The surface this binder covers is made of a helix and the loops beside it, where hydrophobic side chains mix with histidines and aspartates. It belongs to an Activator of Hsp90 ATPase homologue 1/2-like C-terminal domain-containing protein from Alphaproteobacteria.

Target sequence: MRYLILALMFFSAWTTPAQAQSGADEARVTKLESRAFSLSHQVELPASTSEVWAAITSDISGWWDHSFADTPARLFIKAQPGGAFYEYFDEAGQNGVVHARVIYAEADKRLVLDGPLGFNGHAVTIITTWELQPSEQKTRSILTARLSVSGVYQDGWDTALESVWAHFLSGRLKGYLEAGCRGGGPCAAFP

Starting minibinder: SKELRERLKKKAKALAAKLIERQRQGDYSLPTEEDLKEFFTPEELEHFPEAYSYIQFEAFIKN

Every structure and outcome here is computed, not measured. Residues numbered up to 63 below are the binder's, and higher numbers are the target's. Each step alters the working design, the best one so far.

## Positions 28, 58 and 61

Would you keep Tyr28His + Glu58Met + Ile61Phe or drop it? Drop it; predicted binding suffers badly.

Tyr28, in a binder loop, hydrogen-bonds to the target's Gln154. On helix 4, Glu58 only grazes Ser67, while Ile61 nestles against Phe119, Leu161 and Val164. The variant has no reliable pose, so the blame can't be assigned.

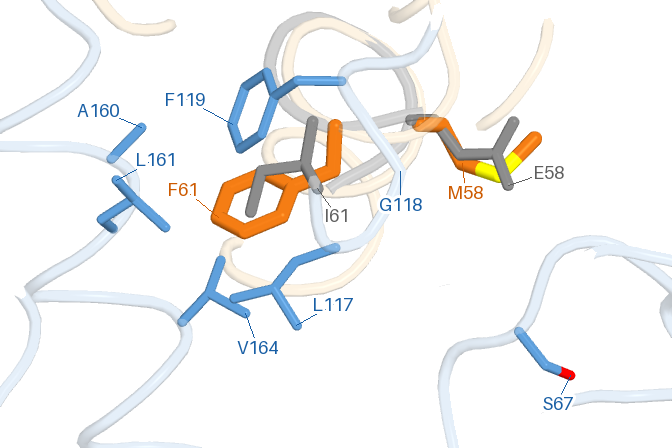
Ile61Phe and Glu58Met near Ser67, Phe119 and Leu161, with old side chains gray, new ones orange and target residues blue. The close-ups each come from a single predicted structure, whose polar contacts are dashed; the discussion ignores those that don't recur across predictions.

## Positions 56 and 57

Is binding lost with Gln56Met + Phe57Trp? No, the prediction shows a gain, and this becomes the working design.

Both sit on helix 4. Met56 trades glutamine's hydrogen bond to the target's Ser163 for hydrophobic contact with Ala160. Trp57 still lies against His66, Ser67 and Phe68, gives up Val164, and hydrogen-bonds to the Ser67 backbone, which phenylalanine's ring cannot do. Either substitution could explain the gain.

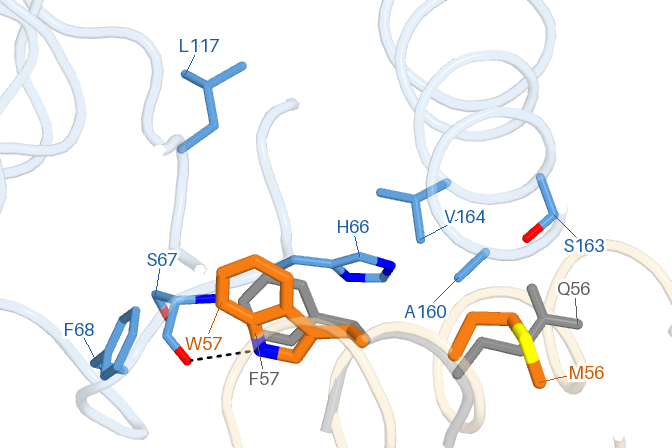
Phe57Trp and Gln56Met with His66, Ser67, Phe68, Ala160 and Ser163.

## Positions 9 and 60

If we swap in Lys9Arg + Phe60Ile, does the binder hold on any differently? Yes, its modelled hold weakens, so we leave these out.

On helix 1, Arg9 merely brushes the target's Asp65, as lysine did, and now Asp70 too. On helix 4, Phe60 covered Gly156 and Ala160, whereas Ile60 meets Trp157 and Ala160. A flat ring may fit better over glycine, which has no side chain.

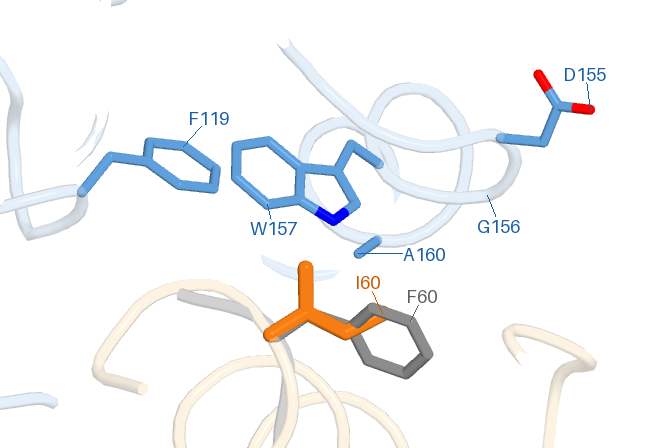
Phe60Ile beside Gly156, Trp157 and Ala160.

## Positions 30, 52 and 61

Is Leu30Tyr + Tyr52Gln + Ile61Arg one to keep? No, computed binding falls sharply.

The loop residue Leu30 rested on the target's Thr159, and Tyr52 of helix 4 on Ser163. No dependable pose emerges for the variant. Putting arginine's charge into Ile61's hydrophobic niche is a plausible cause, though it isn't tested alone.

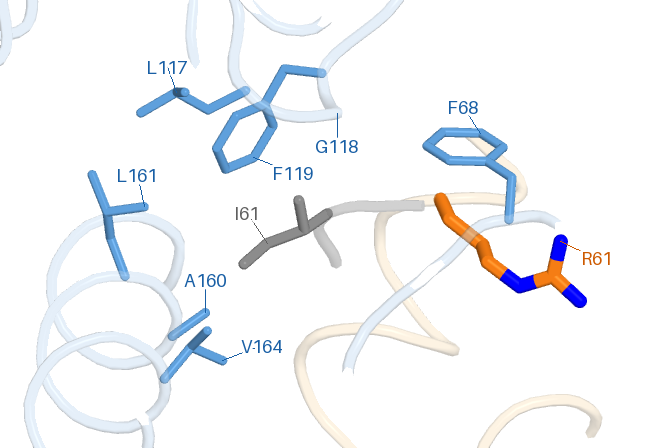
Ile61Arg laid onto the earlier pose, near Phe119, Leu161 and Val164.

## Position 28

Does Tyr28Val cost any binding? Yes, predicted binding declines, and tyrosine stays.

Valine still touches the target's Gln154, but the binder's Phe60 loses Gly156 and Ala160, and Ile61 loses Leu161. A large ring in this loop may help seat the end of helix 4.

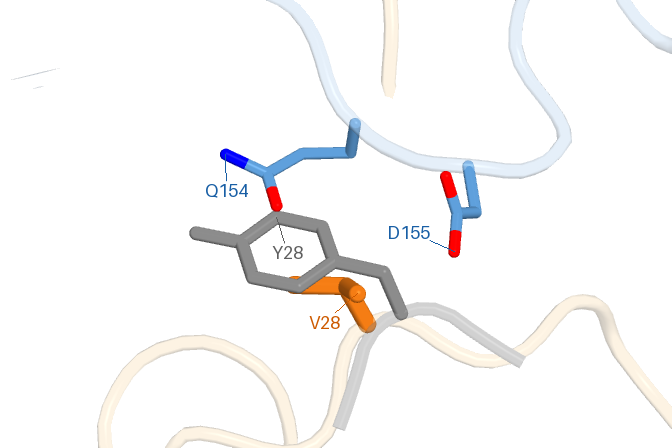
Tyr28Val next to Gln154 and Asp155.

## Positions 35, 37 and 44

With Asp35Glu + Lys37Glu + Glu44Asp, does the grip change? Yes, the binder is predicted to hold on better, and all three carry forward.

These positions, on helices 2 and 3, make no lasting target contact before or after. Elsewhere, the binder's Glu50 and Tyr54 engage the target's His66, Trp57 reaches Val164, and Arg5 leaves the like-charged Arg172. Any benefit from the substitutions is presumably indirect.

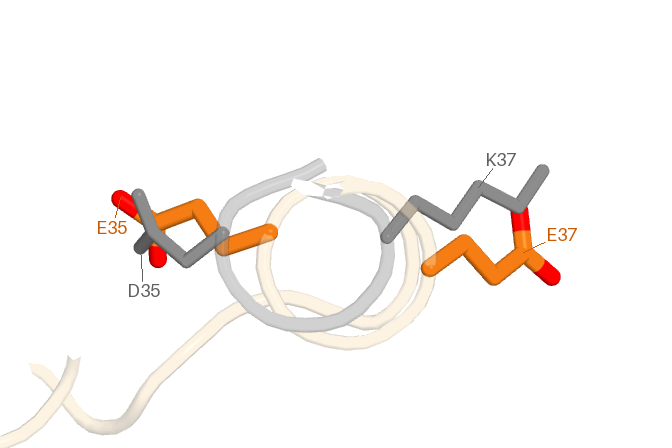
Asp35Glu and Lys37Glu, with no target residue close enough to draw.

## Position 20

Would you keep Ile20Lys? Keep it; modelled binding improves, giving a new working design.

Neither side chain at this helix 1 position steadily touches the target. Yet the binder's terminal Asn63 now pairs its backbone with the target's Gly118 and leans on Phe119, while Trp57 loses Val164 and Phe168. How lysine brings this about is unclear.

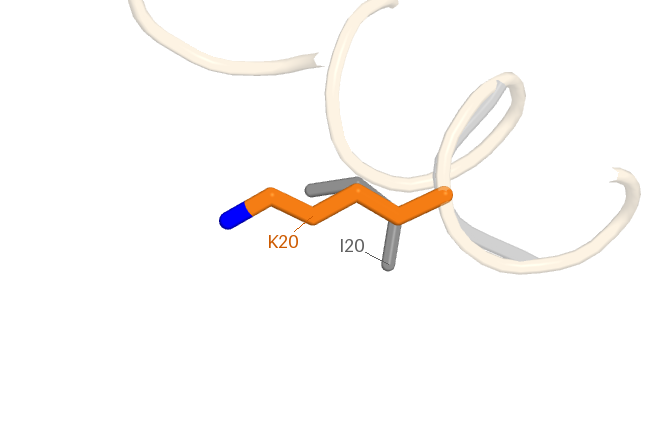
Ile20Lys, with no target residue within drawing range.

## Positions 50 and 62

Is binding lost with Glu50Val + Lys62Met? Yes, predicted binding drops steeply, and we discard the pair.

These loop residues flank helix 4. Valine removes a like-charge clash with the target's Asp65 and keeps His167, but loses His66. Lys62 lay against Phe68 and hydrogen-bonded to its backbone; methionine lacks the amine and hardly reaches it. The pose shifts, and the binder's Lys13 loses its salt bridge to Asp70.

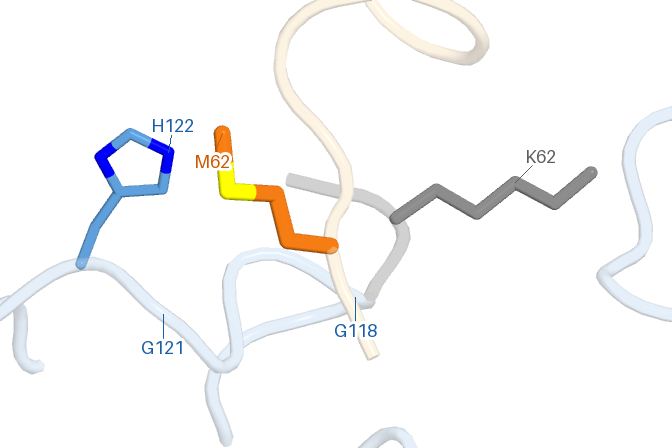
Lys62Met near Gly118, Gly121 and His122, with the old binder laid onto the new pose.

## Positions 37 and 57

Does swapping in Glu37Arg + Trp57Phe alter the hold? Yes, it loosens in the prediction, so neither is kept.

Position 37 stays clear of the target. Phe57 meets the same target residues as tryptophan but cannot hydrogen-bond to Ser67, and the binder's Tyr54 loses its bond to His66. That suggests tryptophan's ring NH matters, although the charge reversal at 37 could contribute.

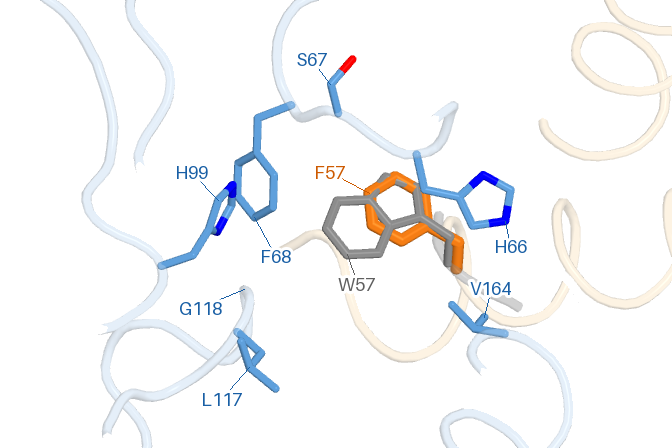
Trp57Phe against His66, Ser67 and Phe68.

## Position 61

Keep Ile61Thr or drop it? Drop it; computed binding is far weaker.

Threonine retains the target's Gly118 and Phe119 but loses Ala160, Leu161 and Val164, and the binder shifts. It is probably too short and polar to span the hydrophobic space between the target's loop and helix.

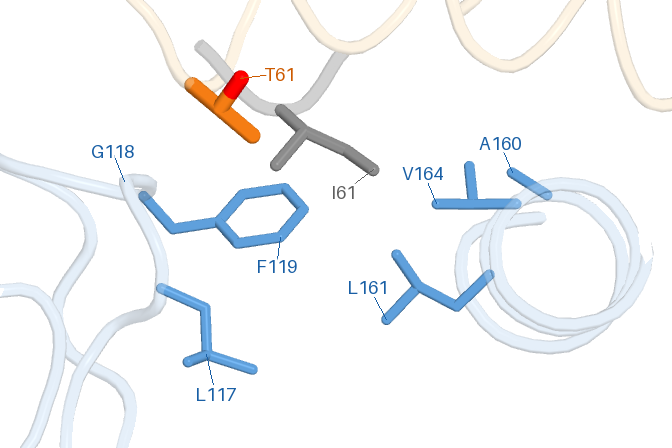
Ile61Thr among Gly118, Phe119, Ala160, Leu161 and Val164.

## The ring at 28

Is binding lost with Tyr28Phe? No, it's predicted to be roughly preserved, and the working design stands.

Phenylalanine keeps contact with the target's Gln154 and lets go of Asp155. Set beside the valine result, this suggests the large ring matters more than its hydroxyl.

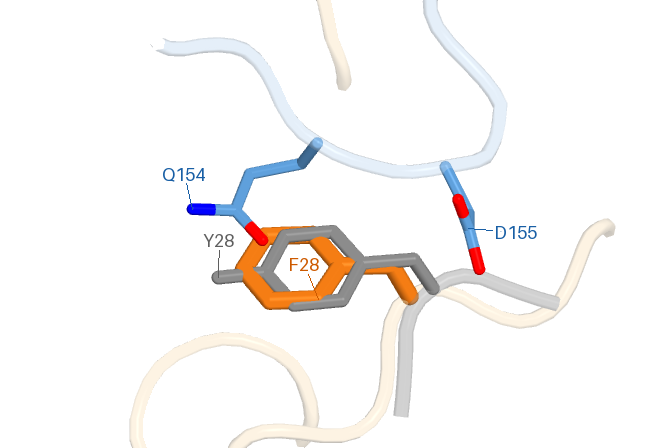
Tyr28Phe alongside Gln154 and Asp155.

## Positions 28, 50 and 53

If we try Tyr28Phe + Glu50Lys + Ser53Gln, is the hold any different? Yes, it is predicted to be much poorer, and we set the variant aside.

No trustworthy pose is found. Phe28 was tolerated alone, so suspicion falls on the others. Ser53, on helix 4, hydrogen-bonds to the target's His66 and His167, where glutamine may be too long. Glu50 touches both histidines, and lysine might lose that fit despite complementing Asp65.

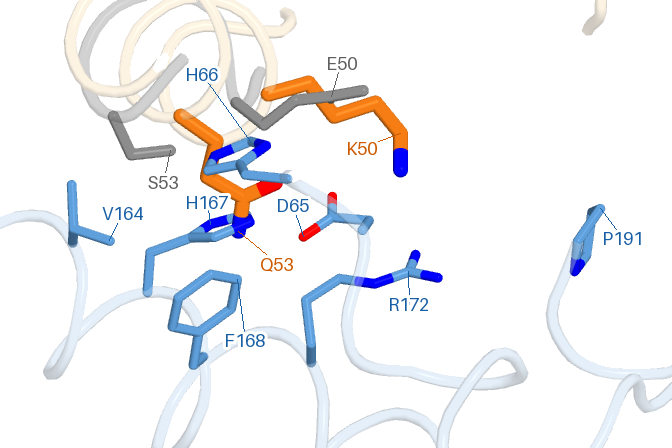
Ser53Gln and Glu50Lys laid onto the earlier pose, near Asp65, His66 and His167.

## Positions 57 and 62

Would you keep Trp57Tyr + Lys62Gly? No, expected binding suffers heavily.

The variant can't be placed with confidence. Both original side chains touched the target's Phe68 and hydrogen-bonded to that loop's backbone. Tyrosine puts its donor in a different place and glycine has no side chain, so both attachments may fail together.

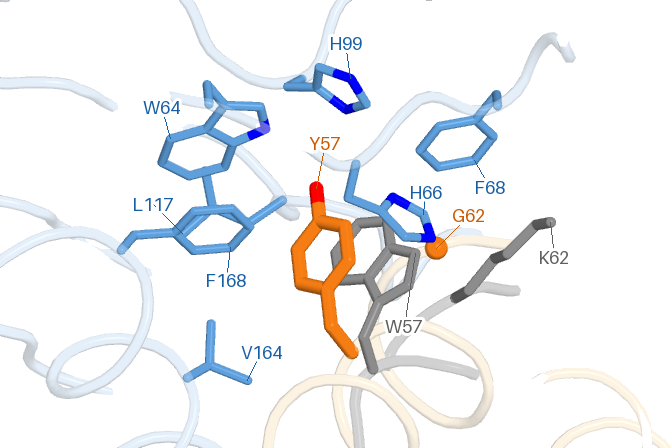
Trp57Tyr and Lys62Gly with His66, Phe68 and Leu117.

## Positions 52, 61 and 63

Does Tyr52Ser + Ile61Phe + Asn63Leu give up binding? Yes, a great deal in the prediction, so it is dropped.

Ser52 scarcely reaches the target's Ser163. Phe61 keeps most of isoleucine's partners but misses Ala160. Leu63 only leans on Asn120, losing asparagine's hydrogen bonds to it and to Gly118. Each loss could play a part.

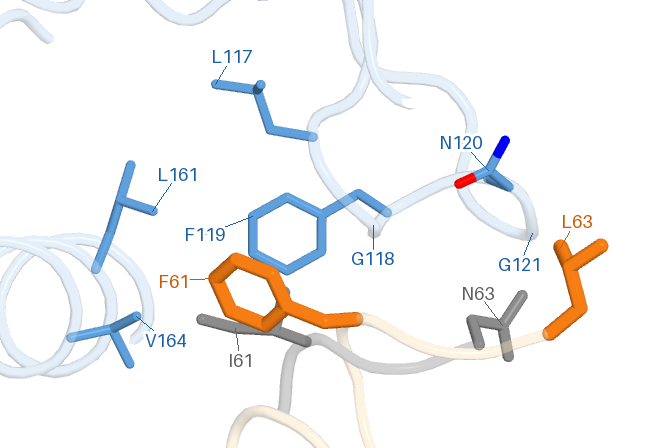
Ile61Phe and Asn63Leu beside Gly118, Phe119, Asn120 and Leu161.

## Positions 50 and 60

Does the binder hold on differently with Glu50Pro + Phe60Leu? Yes, its modelled hold is far weaker, and the working design remains.

Pro50 loses the target's His66 and only skims His167. In a shifted pose, Leu60 leaves Gly156 and Ala160, and its backbone hydrogen-bonds to His122. Proline's rigidity or the missing ring could each unseat helix 4.

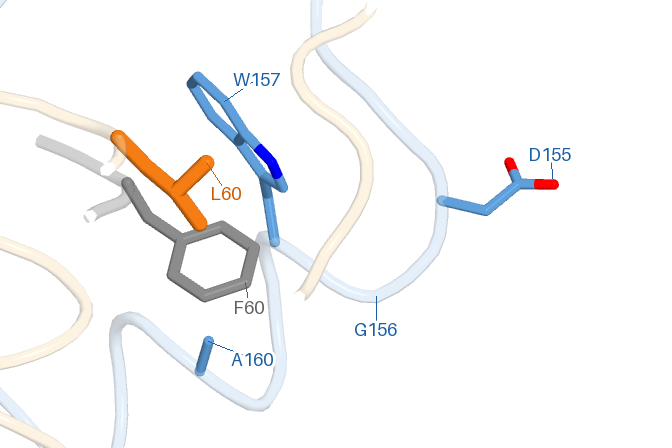
Phe60Leu near Gly156, Trp157 and Ala160.

## What this target wants

The best design carries Ile20Lys + Asp35Glu + Lys37Glu + Glu44Asp + Gln56Met + Phe57Trp. It has a confidently modelled interface and is predicted to bind far better than the start.

Final sequence: SKELRERLKKKAKALAAKLKERQRQGDYSLPTEEELEEFFTPEDLEHFPEAYSYIMWEAFIKN

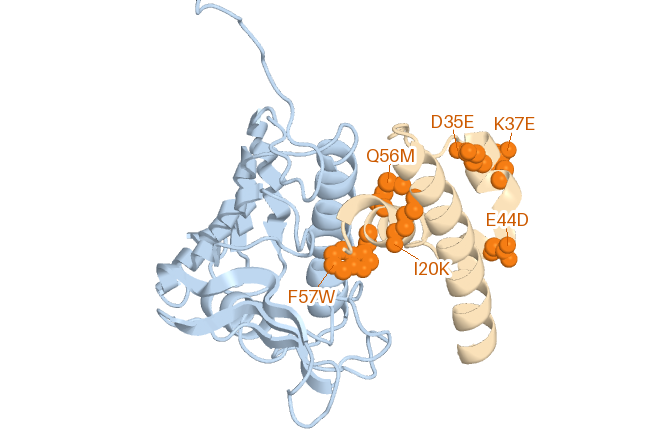
The final complex, with the target pale blue, the binder pale orange and the changed side chains as orange spheres.

The predictions favor an interface carried by the binder's helix 4 and its flanking loops. The clearest preferences, from single substitutions, are hydrophobic isoleucine at 61, against the target's Phe119, Leu161 and Val164, and tyrosine or phenylalanine at 28, against Gln154. Away from the interface, they favor lysine at 20 and, as a group, Glu35, Glu37 and Asp44.

Combined substitutions point more tentatively to Trp57 on the His66–Phe68 loop, Met56 and the flat Phe60 over Ala160, and a small hydrogen-bonding Ser53 by the histidines. Glu50, Lys62 and Asn63 supply polar side chains at the helix ends, and Lys13 pairs with the target's Asp70.

The predictions argue against a short polar residue at 61, a small one at 28, and removing hydrogen-bonding side chains at 57, 62 or 63. Even Glu50's apparent clash with Asp65 calls for caution, since every variant that replaced it, always alongside other substitutions, was predicted to bind far worse.